# A helical minibinder on the strands and loops of an archaeal thioesterase

A protein surface made of strands and loops poses a mixed chemical problem. Nonpolar side chains offer area to bury, but among them lie charged groups and stretches of backbone whose hydrogen bonds to water must be replaced when a partner covers them. Here that surface belongs to an archaeal acyl-CoA thioesterase, and the partner is a minibinder of 66 residues.

Target sequence: MKGHVEIRVRYIEIDQMGVVNNVNYFRWLEEGRVELLRDLGMPLIDIERSGTILMIAETLCNYLSPARYDELLILETWISHVGNKSIRFDYRVSRKEDEKVIARAHTVHVTTDKTGKSKLIPPDLKKVLTEAME

Starting binder: SNEYERMQEFISKYRKLASKMRFYMMQGDKEKAVEVANQIVELAKEYGQEEFGELAMEEVEEYFNQ

The two are predicted to dock like this:
């Protein structure tokens, strides 16, 4: 299952050259991940309230083409790996108008308790993530 | 807490090795990429994060074997 989020590029997100500053891609990845989990019936806030933290171990983003003010972008998010204590999300950012790929990314997470100690992915969460995995 | 700091220590070391591993992958140097992936395996074992070592070995293998 892939999540989809539409993103309109705003003035605050661009540099003096009129191109999206790279830090904004990380905020967009988080939005995509949060919305995917919500669509799966496992909102991140509920996962956290139950005592499980998805701690980011790695974020990698490849910037393939610039994005500019007022462009409409499509962020696709999907789960590409589900371990016992680890989850990988993959991302693709494309421009809606011409379908050009703007960026590709991934994040790798370790499941921890609130003290930062790694723990097994809860069984109900693991089932949902595994069934959604692509 | 000490658990949080230990996890951040692992993550920091993992990121450095993963960058080095990917550098050798991009150079086409499978032998050195595998060597660094094995260093990640040992690091992950030390921190109880063995799945990260498995992911590293899979990444190298997939890259060179398609």
């Amino acid at each position: 299952m892939k999540g989809h989020v539409e993103i309109r590029v705003r003035y605050i997100e661009i540099d003096q050259m009129g191109v999206v500053n790279n830090v904004n891609y990380f905020r967009w990845l988080e939005e995509g991940r949060v919305e995917l989990l919500r669509d799966l019936g496992m909102p991140l806030i509920d996962i956290e309230r139950s005592g499980t933290i998805l701690m980011i171990a790695e974020t990698l983003c490849n910037y393939l083409s610039p994005a500019r003010y007022d462009e409409l972008l499509i962020l696709e998010t999907w789960i590409s790996h589900v371990g016992n204590k680890s989850i990988r999300f993959d991302y693709r950012v494309s421009r809606k108008e011409d379908e050009k790929v703007i960026a590709r990314a991934h994040t790798v997470h370790v499941t921890t308790d609130k003290t930062g100690k790694s723990k097994l992915i809860p069984p109900d969460l693991k089932k949902v993530l595994t069934e959604a995995m692509e | 807490s000490n658990e949080y700091e230990r996890m951040q220590e692992f993550i920091s070391k993992y990121r450095k090795l993963a960058s080095k591993m990917r550098f050798y992958m991009m150079q086409g140097d499978k032998e050195k990429a595998v060597e660094v992936a094995n260093q990640i395996v040992e690091l992950a074992k030390e921190y109880g994060q063995e799945e990260f070592g498995e992911l590293a070995m899979e990444e190298v293998e997939e890259y060179f074997n398609q």

The binder approaches mainly with helices 1 and 3. Each step makes a substitution in the running best, initially this starting design, and is compared with it. All structures and binding outcomes are predictions from a computer model, and none is measured.

## The margins of the two helices

The first step puts asparagine in place of Gln8, a helix 1 residue that only grazes the target's Met55. Predicted binding is essentially unchanged, and the substitution is not kept. The shorter amide makes the same glancing contact, so side-chain length seems to matter little here.

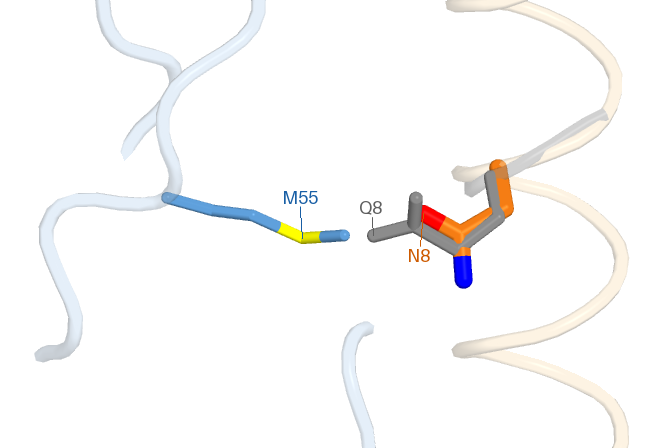
Asparagine in place of Gln8 near target Met55, with the old side chain gray, the new one orange and target residues blue. In every panel, a dashed line is a polar contact in that particular model; the text follows the consensus of the predictions, so the two can differ.

On helix 3, arginine goes in place of Glu62, which has no lasting contact with the target. The score is indifferent, and glutamate stays. Arginine finds no steady partner either, which probably explains why reversing the charge has so little effect.

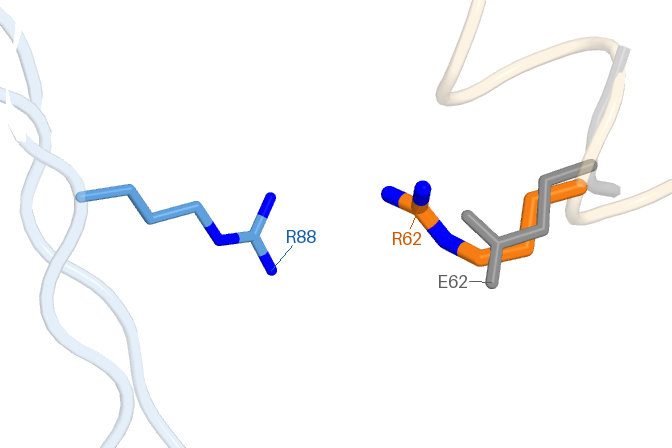
Arginine in place of Glu62, shown with target Arg88.

## Helix 3, the valine patch and the adjoining loop

Next comes tyrosine in place of the binder's Phe52, whose ring rests against the target's Ala57, Val108 and Val110. The variant is predicted to bind far worse and is discarded. The model cannot place it reliably on the target. A likely cause is the added hydroxyl, which needs both room and a hydrogen-bond partner in a nonpolar patch.

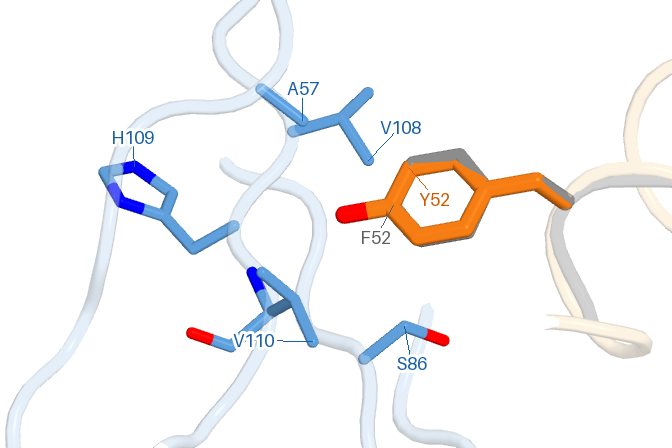
Tyrosine in place of Phe52, overlaid on the earlier pose, with target Ala57, Ser86, Val108, His109 and Val110.

The neighbouring step tries glutamine in place of Glu51. This binder glutamate lies against the target's Gly83 and Asn84 and forms hydrogen bonds with the backbone of Asn84, Lys85 and Ser86, and with the Ser86 side chain. The substitution is predicted to impair binding, so glutamate remains. Gln51 touches Lys85 and Ser86 but loses the hydrogen bonds. A carboxylate can accept bonds from several backbone NH groups at once, and a neutral amide of similar shape is apparently a poor replacement.

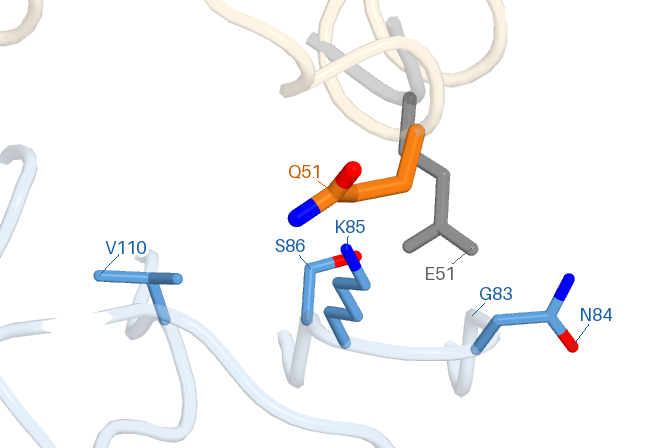
Glutamine in place of Glu51, with target Gly83, Asn84, Lys85, Ser86 and Val110.

## Helix 1 along the strand from Met55 to Glu58

Isoleucine in place of Met7 alters a binder residue that meets the target's Met55, Val110 and Ser118. The two designs score about equally, and methionine is retained. Ile7 still covers Met55 and Val110 while exchanging Ser118 for Gly116, suggesting that nonpolar bulk matters here more than exact shape.

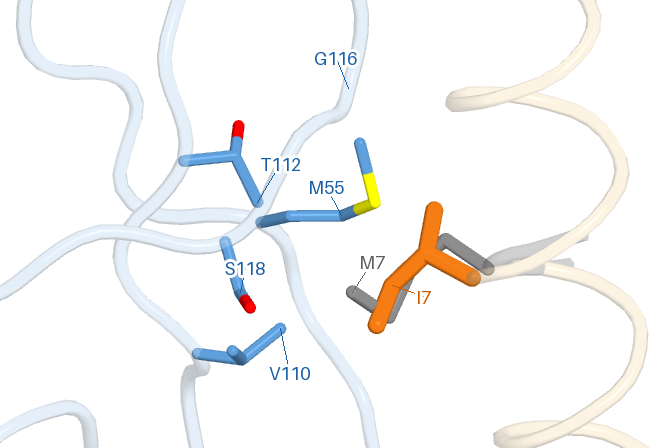
Isoleucine in place of Met7, with target Met55, Val110, Thr112, Gly116 and Ser118.

Two turns along the helix, proline goes in place of Tyr14, which leans on the target's Glu58. This design is greatly inferior by the score and is dropped. No dependable bound structure emerges. Proline lacks the backbone NH that a helix needs, so the penalty may reflect a distorted helix more than the missing ring.

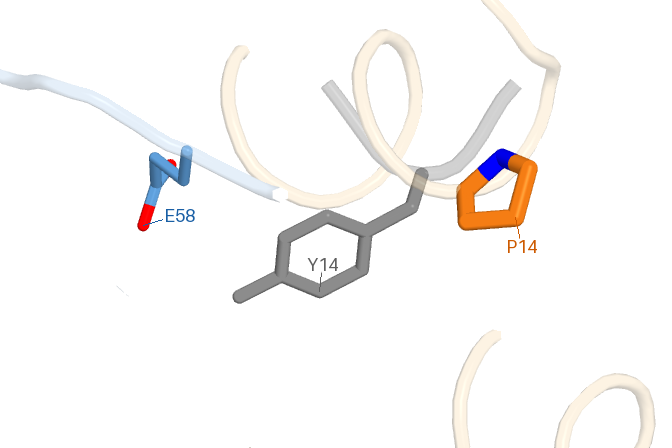
Proline in place of Tyr14, overlaid on the earlier pose, with target Glu58.

One turn further, leucine is tried in place of Ala18, whose methyl group only just reaches the target's Glu58. The variant is predicted to bind better and becomes the running best. Leu18 settles against Glu58, while the binder's Tyr14 loses its contact there. Even a charged side chain has a hydrocarbon stem, and leucine plausibly covers this one more fully than alanine can.

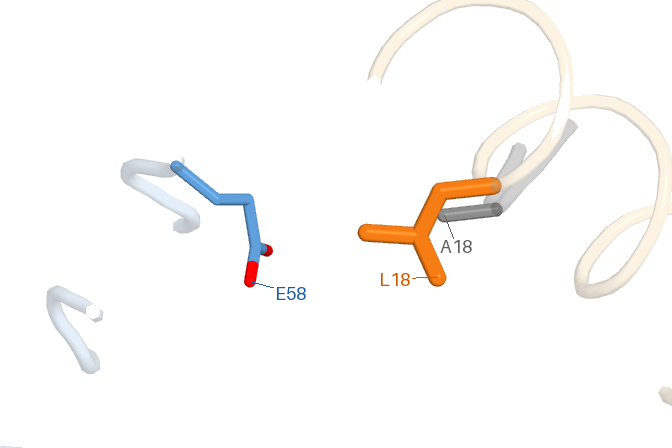
Leucine in place of Ala18, with target Glu58.

## Helix 3 beside His81 and the Gly83–Ser86 segment

With Leu18 carried forward, the next step sets tyrosine in place of Glu51, the binder residue hydrogen-bonded to the target's Asn84, Lys85 and Ser86. It is predicted to impair binding severely and is not adopted. The binder's position becomes uncertain. A bulky ring with one hydroxyl probably cannot reproduce the carboxylate's bonds.

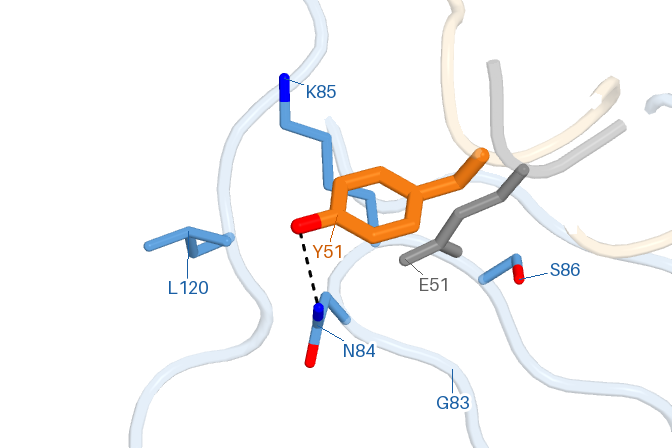
Tyrosine in place of Glu51, with target Gly83, Asn84, Lys85, Ser86 and Leu120.

Arginine in place of Glu51 brings the opposite charge to the same target segment. The design is predicted to bind much worse, and the running best stands. Again the model finds no trustworthy arrangement. Arginine's side chain donates hydrogen bonds, whereas this stretch of backbone appears to call for an acceptor.

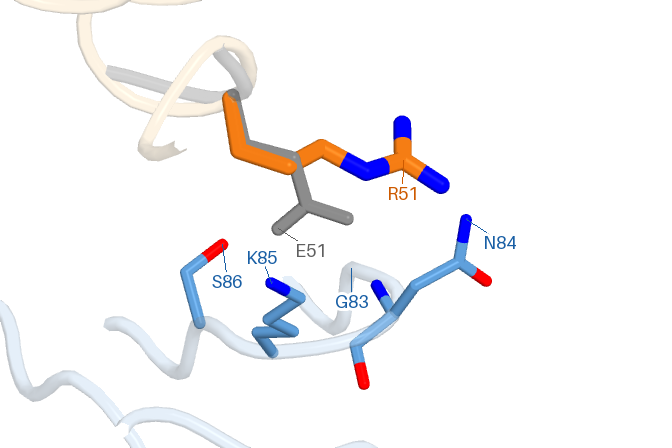
Arginine in place of Glu51, overlaid on the earlier pose, with target Gly83, Asn84, Lys85 and Ser86.

The following substitution is isoleucine in place of the binder's Leu55, which lies against the target's His81. The score hardly moves, and leucine stays. Ile55 gives up His81 and merely brushes Ser86, so the histidine contact seems to contribute little.

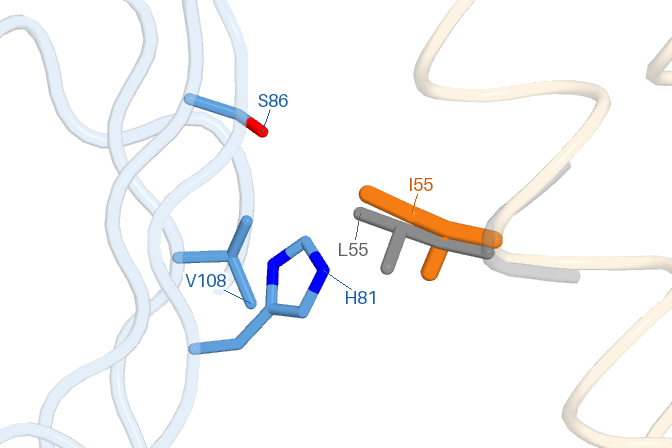
Isoleucine in place of Leu55, with target His81, Ser86 and Val108.

## Helix 1 and the binder's loop at Gly48

Valine in place of Ile11 removes one carbon from a binder side chain that spans the target's Met55 and Ala57. The result is inferior by the score and is set aside. Val11 keeps Ala57 but no longer reaches Met55. The likely cost is a gap in the nonpolar packing that isoleucine fills.

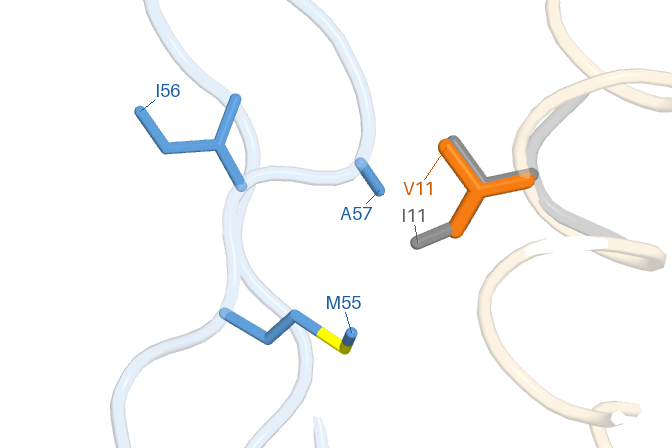
Valine in place of Ile11, with target Met55, Ile56 and Ala57.

Further down helix 1, glutamate goes in place of Met26, which makes no persistent contact with the target. The substitution is predicted to improve binding, and it joins Leu18 in the running best. Glu26 has no steady partner either, so the contacts do not explain the gain. An effect on the helix or on overall charge is possible but unproven.

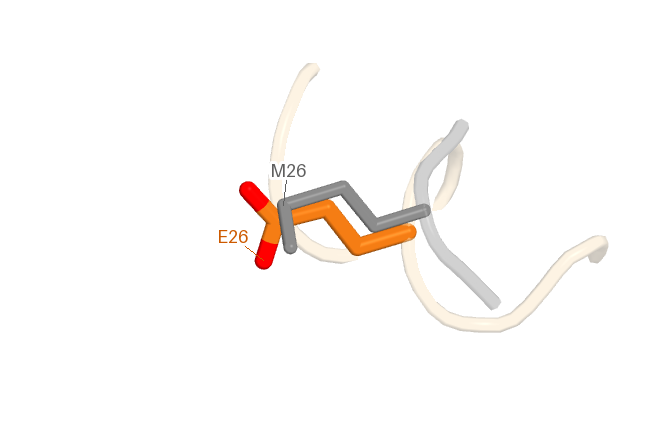
Glutamate in place of Met26, with no target residue near enough to be drawn.

In the binder's loop before helix 3, glutamine is tried in place of Gly48, which skims the target's Lys85 and Ser118. Predicted binding stays level, and glycine is kept. Gln48 makes the same faint contacts, suggesting that the new side chain finds little to engage. Elsewhere, the binder's Arg15 loses a hydrogen bond that it makes to the target's Ile56 backbone in the running best, with no evident net cost.

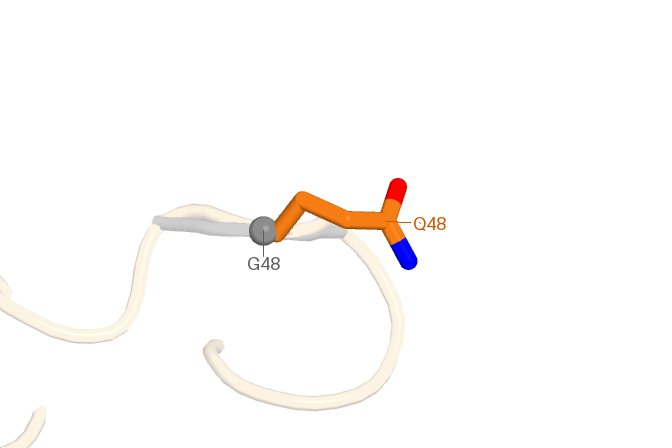
Glutamine in place of Gly48, with no target residue close enough to appear.

Near the start of helix 1, alanine in place of Glu3 trims a side chain lying along the target's Thr115, Gly116 and Lys117. The variant is neither superior nor inferior by the score and is not carried forward. Ala3 touches only Lys117, while the binder's Gly48 gains a backbone hydrogen bond to the target's Lys85. Either the changes offset each other or this glutamate adds little.

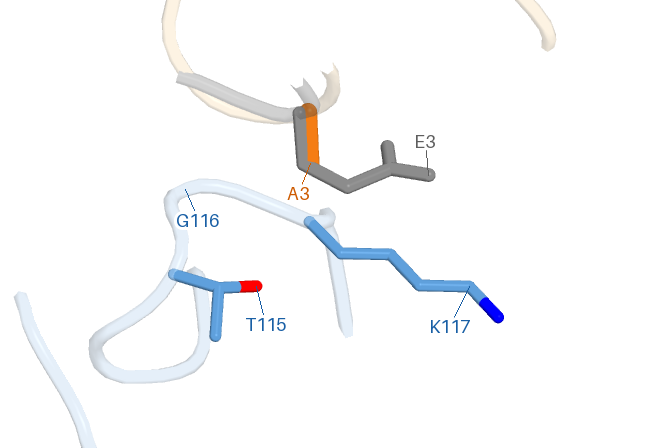
Alanine in place of Glu3, with target Thr115, Gly116 and Lys117.

## Positions 51 and 52 of helix 3

Tyrosine in place of Phe52 is now tried in the binder bearing Leu18 and Glu26, where the ring contacts the target's Ala57, Ser86, Val108 and Val110. It is predicted to impair binding heavily and is rejected. As before, the complex cannot be modelled with confidence, which strengthens the inference that this patch has no place for a larger, more polar ring.

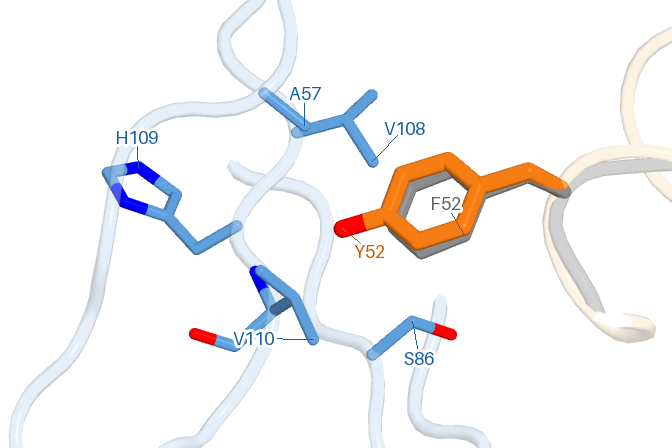
Tyrosine in place of Phe52, overlaid on the preceding design's pose, with target Ala57, Ser86, Val108, His109 and Val110.

Methionine in place of Glu51 offers a flexible, nonpolar chain where the carboxylate bonds to the target's Asn84, Lys85 and Ser86. This variant is predicted to bind far worse, so glutamate stays. Met51 touches the target's His81, Val82, Gly83, Ser86 and Ile87, but without hydrogen bonds. The binder's Gln49 gains contact with target Val110, and its Leu55 with Arg88 and Val108, while the bonds from Gln49 to target Ser118 and from Arg15 to target Ile56 disappear. Broader packing apparently cannot repay the lost polar interactions.

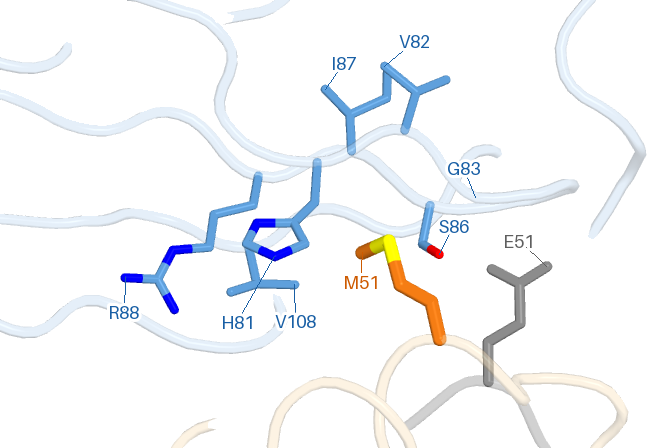
Methionine in place of Glu51, with target His81, Val82, Gly83, Ser86, Ile87, Arg88 and Val108.

Then comes leucine in place of Phe52, whose ring sits among the target's Ala57, Ser86, Val108 and Val110. The design is far superior by the score and becomes the running best. Leu52 contacts only the valines. The binder's Gly48 gains a backbone hydrogen bond to target Lys85 and its Gln49 reaches Val110, although Glu3 loses touch with Thr115. Together with the tyrosine results, this suggests a tight nonpolar site, where a smaller side chain lets the neighbouring binder loop seat more closely.

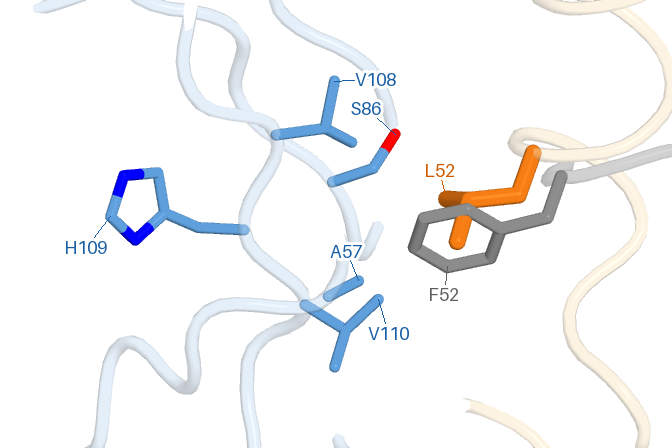
Leucine in place of Phe52, with target Ala57, Ser86, Val108, His109 and Val110.

## Helix 1 and the target's backbone

Phenylalanine in place of Tyr4 removes the hydroxyl from a binder residue that covers the target's Met55 and shares a backbone-to-backbone hydrogen bond with Thr115. The prediction shows no real difference, and tyrosine remains. Phe4 preserves both interactions, as expected if neither depends on the hydroxyl.

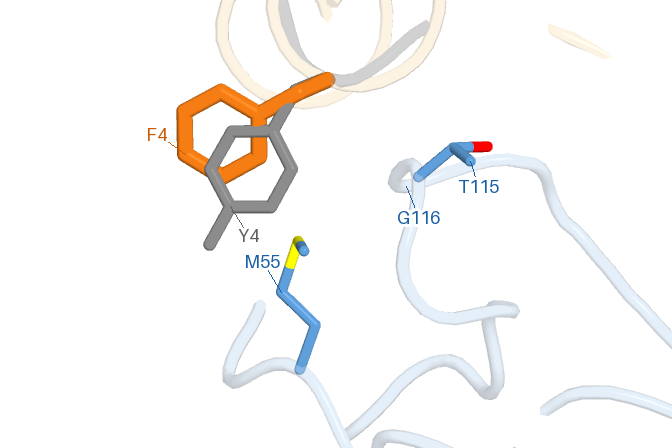
Phenylalanine in place of Tyr4, with target Met55, Thr115 and Gly116.

Methionine goes in place of the binder's Arg15, which hydrogen-bonds to the backbone of the target's Ile56 and Ala57. The substitution is predicted to impair binding sharply and is not kept. The model no longer settles on a reliable complex. Arginine probably secures helix 1 by donating bonds to the strand's carbonyl oxygens, which methionine's side chain cannot do.

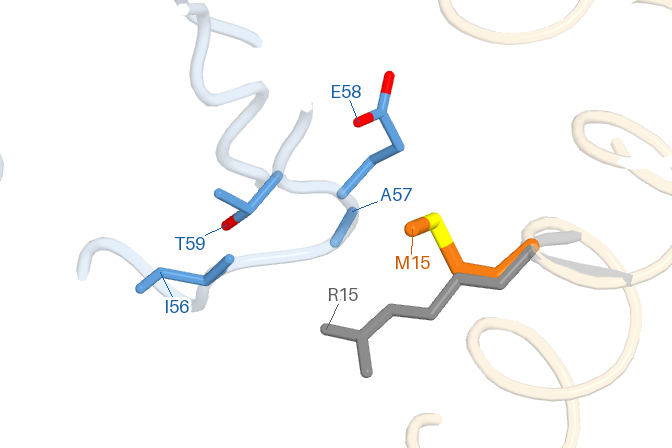
Methionine in place of Arg15, overlaid on the earlier pose, with target Ile56, Ala57, Glu58 and Thr59.

## The interface as a whole

The best design overall has leucine in place of Ala18, glutamate in place of Met26 and leucine in place of Phe52. It is predicted to bind far better than the starting design, and its interface is modelled with confidence. In that structure the binder's Tyr14 and Leu18 both touch the target's Glu58.

Final binder: SNEYERMQEFISKYRKLLSKMRFYMEQGDKEKAVEVANQIVELAKEYGQEELGELAMEEVEEYFNQ

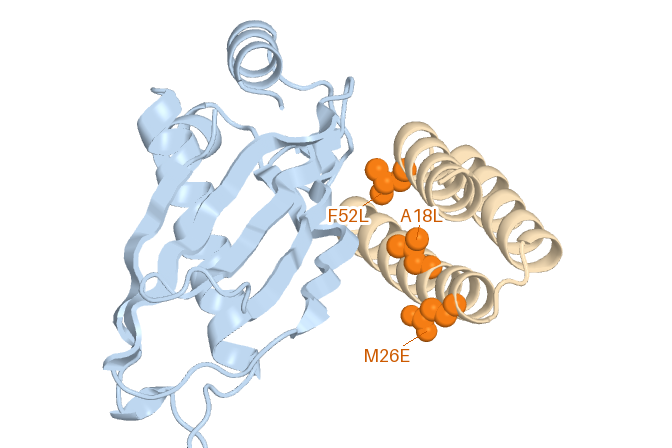
The final complex, with the target pale blue, the binder pale orange and side chains that differ from the start as orange spheres.

The predictions favor a binder that meets the target's backbone with charged side chains at two places. Glutamate at binder position 51 accepts hydrogen bonds from the Asn84–Ser86 segment, and arginine at position 15 donates them to Ile56 and Ala57. Every replacement tried for either is predicted to bind worse.

Around these anchors, the predictions favor nonpolar side chains of well-matched size: leucine at binder position 52 against the target's Val108 and Val110, isoleucine at 11 across Met55 and Ala57, and leucine at 18 beside Glu58, which also forms a salt bridge with the binder's Arg22. Glutamate at 26 is favored for reasons the contacts leave open. Binder positions 3, 4, 7, 8, 48, 55 and 62 each tolerate the one alternative tried. The predictions argue against an aromatic ring at 52, especially tyrosine, a shortened side chain at 11, proline within helix 1, and trading either anchor's hydrogen bonds for nonpolar bulk.